# Tuning an antibody Fv against a DUF7249 family protein

The target is a DUF7249 family protein from an unclassified Paraburkholderia: MVDKYNGWTNYETWAVHLWLTNDEGTYHYFCEVIDELKANFEEGDEDAHAEIVGELARHLEAEHEAHMPPMPTSVYTDLLTHALGMVNWHEIAAAMMED

The starting binder is an antibody Fv: VH: QVQLQESGAELVRPGASVKLSCKASGYSFTLSTINWVKQRPGQGLEWIGNIKHRKGKTNYNQKFKDKATLTVDKSSNTAYIQLSSPTSEDSAVYYCTRTYLPKDYWGQGTTLTVSA VL: DIQLTQSPALMSASPGEKVTMTCSASSSVSRMYWYQQKPRSSPKPWIYLASLLNSGVPARFSGSGSGTSYSLTISSMEAEDAATYYCQQDSDTSSTFGGGTKLELK

Backbone model:
């Protein structure tokens, strides 16, 4: 059994969330993404929360992949790719929805 | 790989209703909003309105409220704009667009010509 | 509805010159976008959320502003930058485009 890290699935998920929420520009950008997604739903829509969280998770992953600096293949890029594969983007998205 | 494919150029007579299409591919259509934009030759851009795919809710520019009708066909992922009673003032390029941060997707435009 | 006024309507710049154009809103807007359009082409998304560059936009471009006053700046004019630039505000239920600024190479 693997314990959670600071209440998160793992260290990688905690670290990504920490950096995301402590950078004002990045945080504001994703707040705008959330607002854009919410505009597709009417008040009282029971499915809205789950659908928004799912789409935000995909958006978070895509943005982080797009902003990865280009690097030549190496042991470092292998380790980075593995660590990013450990990130629970859905957990991060759910947490951002509660802010 | 989001793509918005618009219908081909149209030549219509005044008063003959016309319907232009915009087929979307490469993304989940559930959380889509499709906008329509008009541009007359040598002029700027005008927002006509938008339609939300999920439940077909529309918002219109007041100028176009009696001219344009926006619809969506969920089964084919296709949005439509219908122009009632076209006149020469409706001769323009019509764009469909989808705004989705950070990307903004535009169709290639459909040229509508209303002949005298 | 929110009206957007772009200034100037027409301007010229030589290669290397700094270019600044403005977009003024009749009331405060939340989301501001800029588009570049060349003749016989569809508009290209250029700047989103007032200050963020779309993919492929050269770093010499920047956007700034808030509330009712927005600007697009080119730090050093290049020949390929000659185009018409449009601002757009979007509230999700309503949207408005500015009249455009045509930028010509001198």
């Amino acid at each position: 059994m693997v314990d959670k890290y600071n209440g998160w699935t793992n260290y990688e998920t905690w670290a990504v969330h920490l950096w995301l929420t402590n950078d004002e520009g990045t945080y504001h950008y994703f707040c705008e993404v959330i607002d854009e997604l919410k505009a597709n739903f009417e008040e009282g829509d029971e499915d809205a929360h789950a659908e928004i969280v799912g789409e935000l998770a995909r958006h978070l992953e895509a943005e982080h992949e797009a902003h990865m600096p280009p690097m030549p293949t190496s042991v470092y890029t292998d380790l980075l790719t593995h660590a990013l594969g450990m990130v629970n983007w859905h957990e991060i998205a759910a947490a951002m929805m509660e802010d | 790989q989001v793509q918005l494919q618009e219908s081909g150029a149209e030549l219509v007579r005044p008063g003959a209703s016309v319907k232009l299409s915009c087929k979307a591919s490469g993304y989940s259509f559930t959380l889509s909003t499709i906008n329509w934009v008009k541009q007359r030759p040598g002029q700027g851009l005008e927002w006509i309105g938008n339609i939300k795919h999920r439940k077909g809710k529309t918002n219109y520019n007041q100028k176009f409220k009696d001219k344009a009708t926006l619809t969506v066909d969920k089964s084919s992922n296709t949005a439509y704009i219908q122009l009632s009673s076209p006149t020469s003032e409706d001769s323009a390029v019509y764009y469909c667009t989808r705004t989705y941060l950070p990307k903004d997707y535009w169709g290639q435009g459909t040229t509508l010509t209303v002949s005298a | 509805d929110i009206q957007l006024t772009q200034s100037p309507a027409l301007m010229s710049a030589s290669p290397g010159e700094k270019v600044t154009m403005t977009c003024s809103a009749s009331s405060s807007v939340s989301r501001m976008y800029w588009y570049q359009q060349k003749p016989r082409s569809s508009p290209k998304p250029w700047i989103y959320l007032a200050s963020l560059l779309n993919s492929g936009v050269p770093a010499r471009f920047s956007g700034s502003g808030s509330g009712t006053s927005y600007s697009l700046t080119i730090s050093s004019m290049e020949a390929e930058d000659a185009a018409t630039y449009y601002c757009q505000q979007d509230s999700d239920t309503s949207s408005t485009f500015g009249g455009g600024t045509k930028l010509e190479l001198k």

Binder residues carry H: for the heavy chain or L: for the light chain, and target residues have no prefix. Numbering runs sequentially along each chain. All structures, and the effects of all mutations, are computed rather than measured.

The site is largely helical and acidic, with Glu32, Glu36, Asp45, Glu51 and Glu55 lying among Tyr29, Val33, Leu37, Phe41 and His59. At the start, CDR-H3 lies against Tyr29, Val33 and His59, while CDR-H1 and CDR-H2 meet the region around Phe41. The light chain touches Tyr29, Glu32 and Ala39.

## 1. H:Leu101His + H:Pro102Val

Once H:Leu101His + H:Pro102Val is in the sequence, predicted affinity is much higher. In CDR-H3, the leucine rests on Tyr29, Glu32 and Val33, with backbone hydrogen bonds to Glu36 and His59. Histidine keeps Val33, hydrogen-bonds to Glu55 and His59, and bonds through its backbone to Tyr29 and Glu36.

Where the proline meets Tyr29 and Glu63, valine covers Tyr29, Glu32, Val33 and Glu36. It also gains a backbone hydrogen bond to Glu36, plausibly through the amide hydrogen that proline lacks. Either mutation could drive the gain, and both enter the running best.

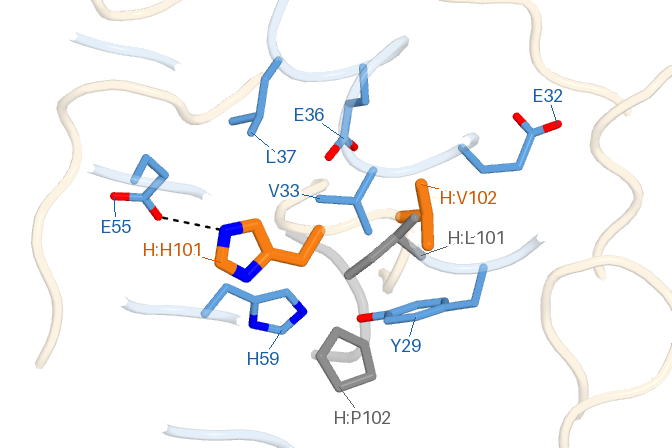
H:Leu101His + H:Pro102Val, with old side chains gray, new ones orange, and target residues including Tyr29, Glu36 and His59 blue. Throughout, dashed lines are the polar contacts of just the one model drawn; a bond that most other predictions lack is treated as absent in the text.

## 2. L:Tyr48Trp + L:Leu49Met

The L:Tyr48Trp + L:Leu49Met pair compromises predicted affinity. The framework tyrosine leans on Tyr29, whereas the larger tryptophan only grazes Glu63. In CDR-L2, methionine keeps leucine's contact with Tyr29 but gives up Glu32. The H:Lys57 salt bridge to Glu42 and the H:His101 backbone bond to Tyr29 also disappear, suggesting a shift in how the binder sits.

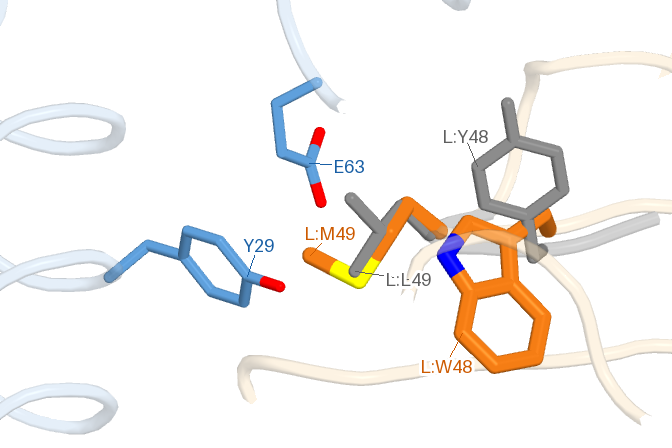
L:Tyr48Trp + L:Leu49Met near Tyr29 and Glu63, with the old binder laid onto the new pose.

## 3. H:Leu31Ile + L:Leu49Lys

Once H:Leu31Ile + L:Leu49Lys is made, the binder is expected to grip more loosely than the running best does. In CDR-H1, the leucine touches Leu37, Asn40, Phe41 and Glu55; isoleucine, which branches nearer the backbone, trades Leu37 for Glu51. The lysine retains Glu32 without forming a salt bridge and loses Tyr29. Lost hydrophobic packing may outweigh the new hydrogen bonding between H:Thr33 and Asn40.

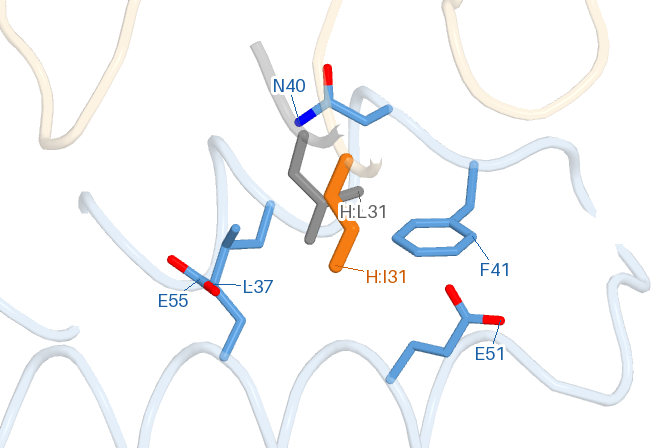
H:Leu31Ile beside Leu37, Asn40, Phe41, Glu51 and Glu55.

## 4. H:His101Phe + H:Lys103Leu

With H:His101Phe + H:Lys103Leu in the sequence, predicted affinity is much lower. Phenylalanine lies against Val33, Leu37, Glu55 and His59 but makes none of histidine's hydrogen bonds, and H:Val102 loses its backbone bond to Glu36. The lysine only brushes Tyr29 and Glu63, and its replacement finds no stable contact. The bigger ring may displace CDR-H3, although removing a positive charge near an acidic surface could also hurt.

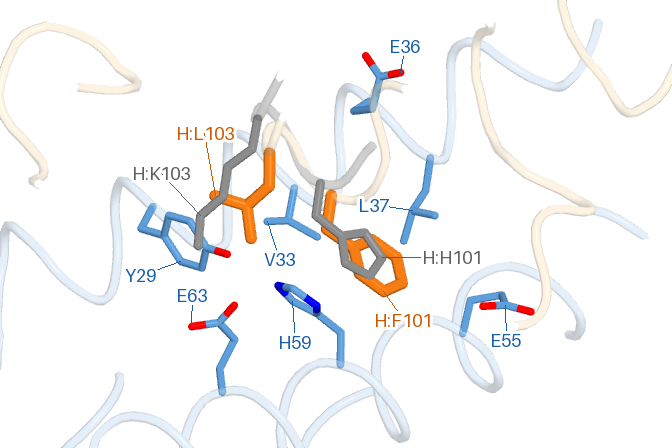
H:His101Phe + H:Lys103Leu with Val33, Glu36, Glu55, His59 and Glu63.

## 5. H:His101Ser + L:Asp92Asn

The H:His101Ser + L:Asp92Asn mutations weaken modelled affinity. Serine still touches Val33 and hydrogen-bonds to His59, but the bonds to Tyr29, Glu36 and Glu55 go, as does the H:Val102 backbone bond. In CDR-L3, asparagine turns a like-charge encounter with Glu36 into a hydrogen bond. That looks favorable, so the likelier problem is a serine too small to seat CDR-H3.

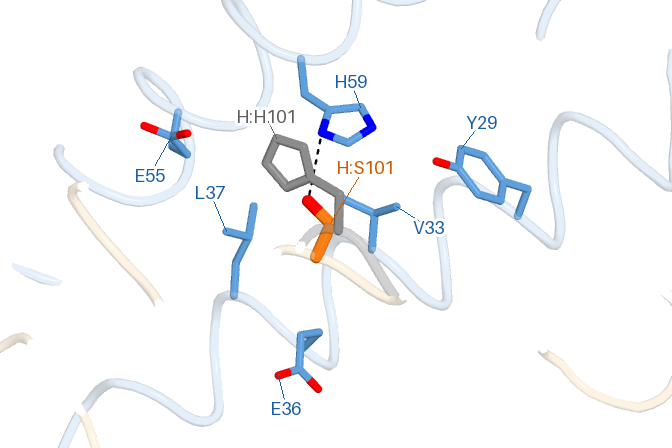
H:His101Ser among Tyr29, Val33, Glu36, Glu55 and His59.

## 6. H:Leu31Ser + H:His101Val

After H:Leu31Ser + H:His101Val, the binder is predicted to hold the target far more loosely than the running best does. No reliable pose emerges, so contacts cannot explain the result. Serine may forfeit leucine's packing against Leu37 and Phe41, and valine cannot make histidine's side-chain hydrogen bonds.

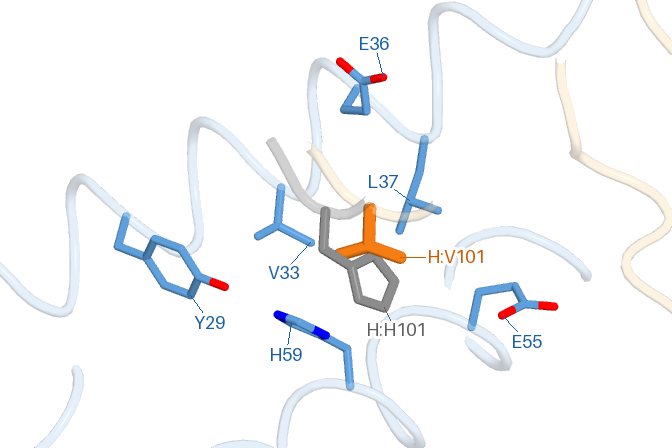
H:His101Val with Val33, Glu36, Glu55 and His59.

## 7. H:Arg54Met + H:Val102Trp

Once H:Arg54Met + H:Val102Trp is in place, computed affinity is far lower. The CDR-H2 arginine rests on Phe41 and forms salt bridges with Asp45 and Glu51, which neutral methionine cannot do. Tryptophan may also be too large for valine's place by Tyr29 and Val33. Both ideas are inferences, since this candidate cannot be placed with confidence.

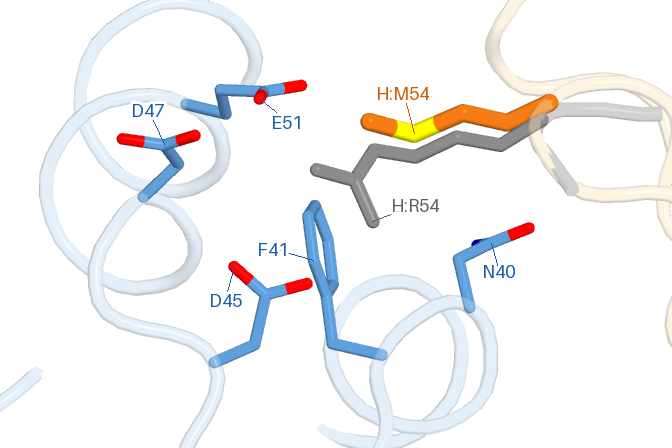
H:Arg54Met near Phe41, Asp45 and Glu51, with the variant laid onto the earlier design's pose.

## 8. H:Tyr100Gln + L:Arg31Asp

The H:Tyr100Gln + L:Arg31Asp pair reduces predicted affinity. The CDR-H3 tyrosine hydrogen-bonds to Glu55, while glutamine only skims Glu36 and Glu55. The CDR-L1 arginine touches Glu36 and holds Glu32 by both its carboxylate and its backbone; aspartate instead puts a negative charge beside Glu32. Repulsion and lost bonding probably both contribute.

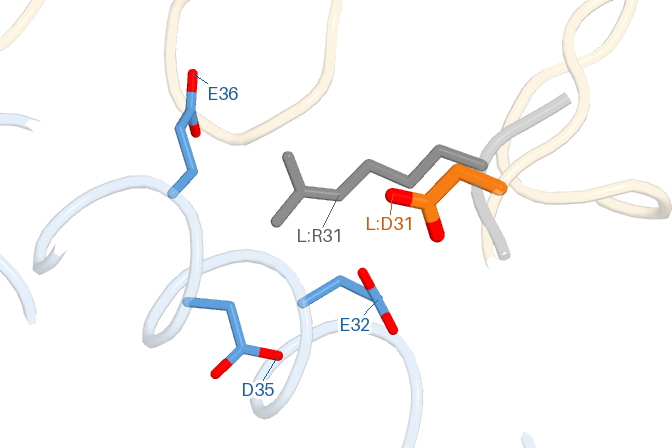
L:Arg31Asp beside Glu32, Asp35 and Glu36.

## 9. H:Ser32Arg + H:Arg54Asp

Once H:Ser32Arg + H:Arg54Asp is made, the modelled grip is looser than that of the running best. In CDR-H1, a serine that hardly reaches Asn40 becomes an arginine paired with Glu55. Aspartate at H:54, however, loses Phe41, Asp45 and Glu51 and merely brushes Asn40. The new salt bridge apparently does not repay that charge reversal.

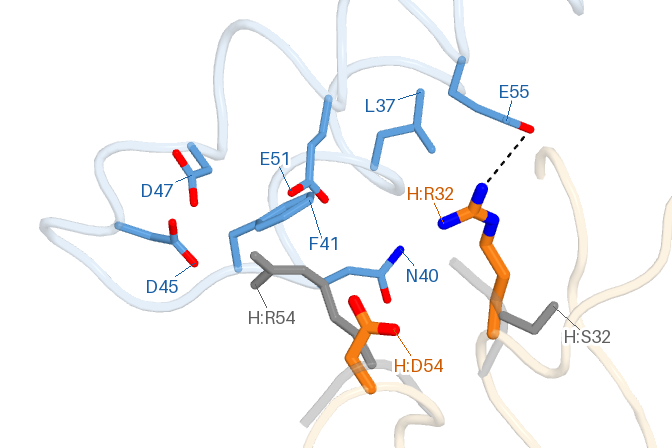
H:Ser32Arg + H:Arg54Asp with Asn40, Phe41, Asp45, Glu51 and Glu55.

## 10. H:His101Leu + L:Asp92Asn

With H:His101Leu + L:Asp92Asn in the sequence, predicted affinity is higher. Leucine gives up histidine's bonds to Tyr29, Glu55 and His59, but keeps the backbone bond to Glu36 and settles against Leu37 and His59. Asparagine stays on Ala39, removes the negative charge near Glu36 and hydrogen-bonds to Asp35.

Both mutations join the running best. Candidate 5 differs from this one only at H:101, so leucine is favored over serine there. Whether leucine beats histidine is not isolated.

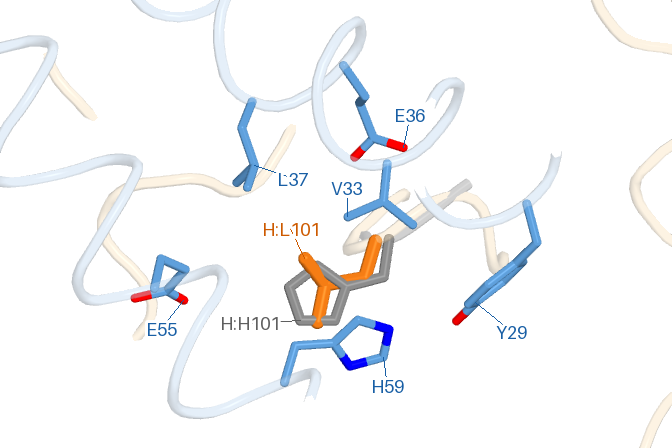
H:His101Leu among Glu36, Leu37, Glu55 and His59.

## 11. H:Lys57Arg + H:Val102Tyr

The H:Lys57Arg + H:Val102Tyr mutations severely compromise predicted affinity. The CDR-H2 lysine pairs with Glu42, and arginine preserves its charge, whereas tyrosine puts a large ring in valine's place. There is no trustworthy pose to inspect. Crowding at H:102 would fit candidate 7 too, but neither candidate tests it alone.

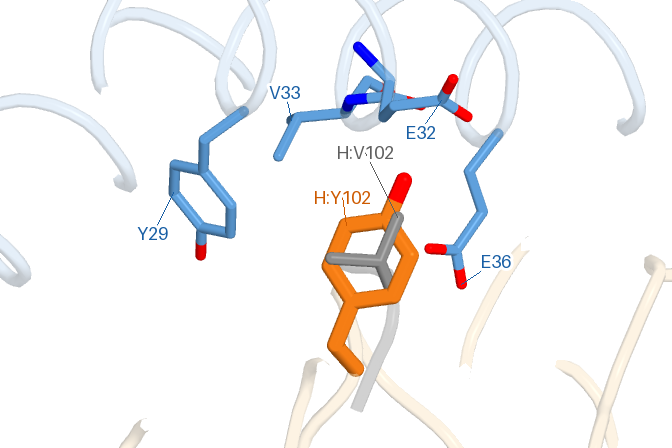
H:Val102Tyr with Tyr29, Glu32, Val33 and Glu36.

## 12. H:Leu31Phe + H:Tyr100Phe

Once H:Leu31Phe + H:Tyr100Phe is made, the binder is expected to grip less tightly than the running best does. H:Phe31 keeps leucine's partners and adds Glu51. H:Phe100, lacking the hydroxyl, loses the hydrogen bond to Glu55 and scarcely touches it. Salt bridges appear from H:Lys52 to Glu36 and from H:Lys103 to Glu63, but H:Leu101 and H:Val102 lose their backbone bonds to Glu36. The CDR-H3 hydrogen bonds seem to matter more than the added contacts.

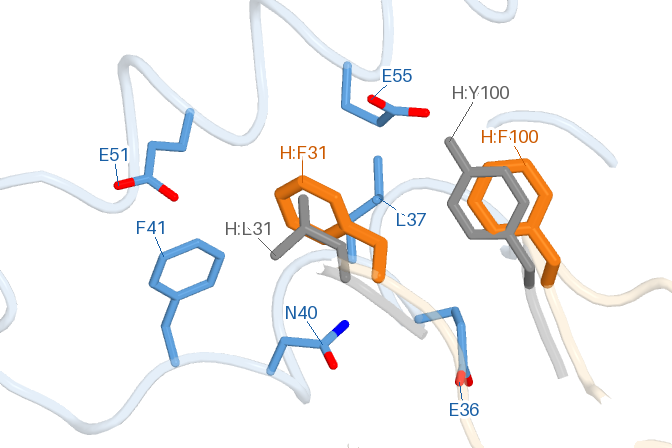
H:Leu31Phe + H:Tyr100Phe beside Glu36, Leu37, Phe41 and Glu55.

## 13. H:Leu31Ser + L:Tyr48Arg

With H:Leu31Ser + L:Tyr48Arg in place, computed affinity is much lower. The pose is too uncertain to show new contacts. In the running best, L:Tyr48 only grazes Tyr29, while H:Leu31 lies against Leu37, Asn40, Phe41 and Glu55. As in candidate 6, shrinking that leucine is a plausible cause, though the accompanying mutation may share the blame.

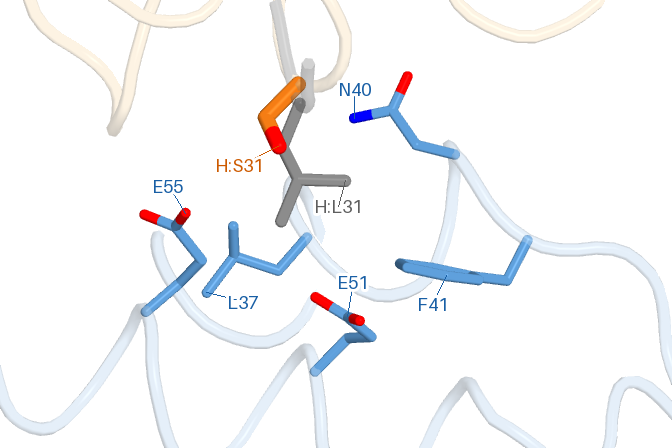
H:Leu31Ser with Leu37, Asn40, Phe41 and Glu55.

## 14. H:Leu101Pro + L:Asn92Asp

The H:Leu101Pro + L:Asn92Asp pair lowers modelled affinity. Proline keeps His59 and trades Leu37 for Val33, but has no amide hydrogen to offer Glu36, and the neighboring H:Val102 bond goes too. Aspartate drops the Asp35 bond and restores a like charge near Glu36. New salt bridges to Glu36 from H:Lys52 and L:Arg31 seem not to compensate.

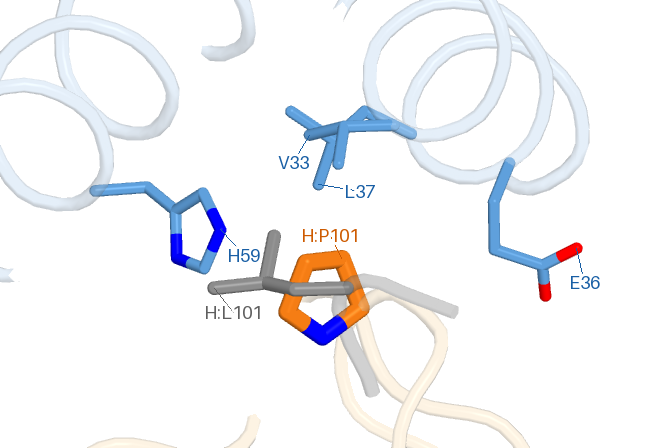
H:Leu101Pro beside Val33, Glu36, Leu37 and His59.

## 15. H:Lys52Asp + H:Leu101Thr

After H:Lys52Asp + H:Leu101Thr, the predicted grip is far looser than that of the running best. The CDR-H2 lysine rests on Ala39, and an aspartate there may be repelled by nearby target acids. Threonine is shorter and more polar than leucine and may cover Leu37 and His59 poorly. No dependable pose is available to check either idea.

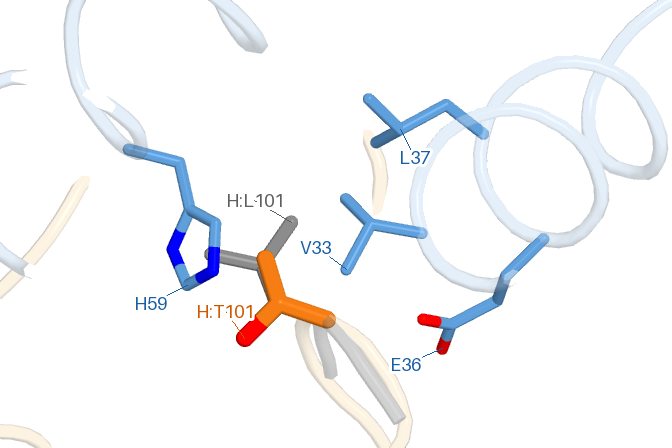
H:Leu101Thr with Val33, Glu36, Leu37 and His59.

## 16. H:Lys55Ile + L:Leu52Arg

Once H:Lys55Ile + L:Leu52Arg is in the sequence, predicted affinity is higher. In CDR-H2, isoleucine exchanges lysine's salt bridge with Asp45 for packing against Asn40, Phe41 and Glu42, and the H:Lys57 bridge to Glu42 also goes. In CDR-L2, arginine lies against Tyr29, which leucine hardly reaches. Closer packing may be worth more than these salt bridges, which must compete with water. Both mutations are carried forward, their separate shares unknown.

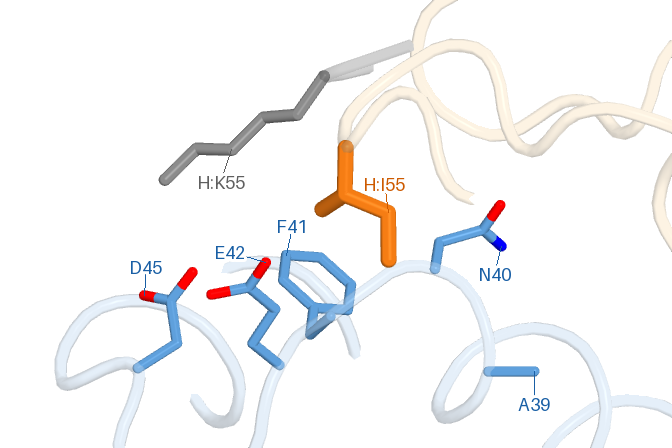
H:Lys55Ile beside Asn40, Phe41, Glu42 and Asp45.

## 17. H:Arg54Tyr + L:Arg52Val

The H:Arg54Tyr + L:Arg52Val mutations compromise predicted affinity. Tyrosine preserves the packing on Phe41 but not the salt bridges to Asp45 and Glu51. The short valine loses Tyr29 and finds no other lasting partner. Each mutation removes both contact and positive charge, so either could account for the decline.

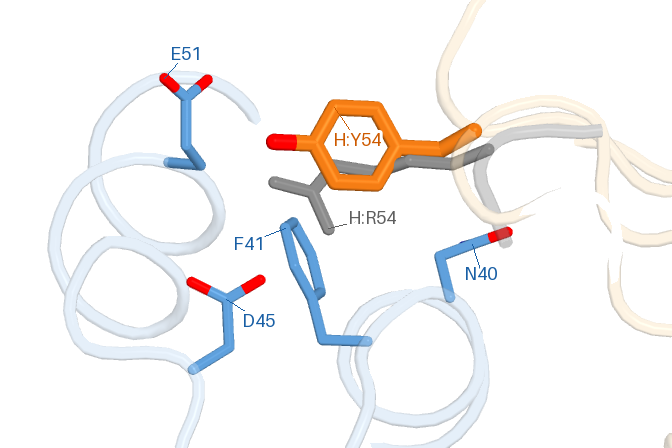
H:Arg54Tyr with Asn40, Phe41, Asp45 and Glu51.

## The resulting design and what the target wants

Candidate 16 is the best overall: VH: QVQLQESGAELVRPGASVKLSCKASGYSFTLSTINWVKQRPGQGLEWIGNIKHRIGKTNYNQKFKDKATLTVDKSSNTAYIQLSSPTSEDSAVYYCTRTYLVKDYWGQGTTLTVSA VL: DIQLTQSPALMSASPGEKVTMTCSASSSVSRMYWYQQKPRSSPKPWIYLASRLNSGVPARFSGSGSGTSYSLTISSMEAEDAATYYCQQDSNTSSTFGGGTKLELK

It differs from the start by H:Lys55Ile + H:Pro102Val + L:Leu52Arg + L:Asp92Asn, with H:101 back at leucine. Its predicted binding is far stronger than the start's, although confidence in the modelled interface is only moderate.

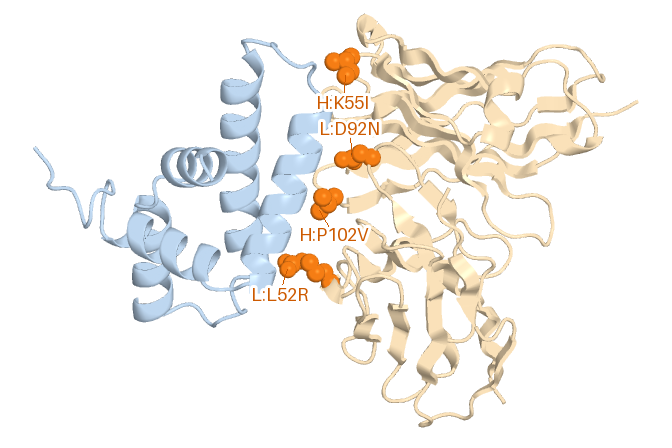
The whole final complex, with the target pale blue, the binder pale orange and the side chains that differ from the start as orange spheres.

Because the mutations come in pairs, most preferences for single positions are inferred. The predictions favor a CDR-H3 whose backbone hydrogen-bonds to Glu36, with leucine or histidine at H:101, a compact valine at H:102, and a tyrosine at H:100 bonding to Glu55. Around Phe41, they favor aliphatic packing from H:Leu31 and H:Ile55, while L:Tyr48, L:Leu49 and L:Arg52 cover Tyr29. Arginine suits H:54, facing Asp45 and Glu51, and L:31, facing Glu32. A neutral amide suits L:92.

The predictions disfavor candidates that put aspartate near the target's acids, large aromatic rings at H:102, serine at H:31, or phenylalanine, proline or short side chains at H:101. Extra salt bridges are no assurance of a gain: every candidate seen to lose the bond between the H:Val102 backbone and Glu36 gains a salt bridge elsewhere, yet is predicted to bind more weakly.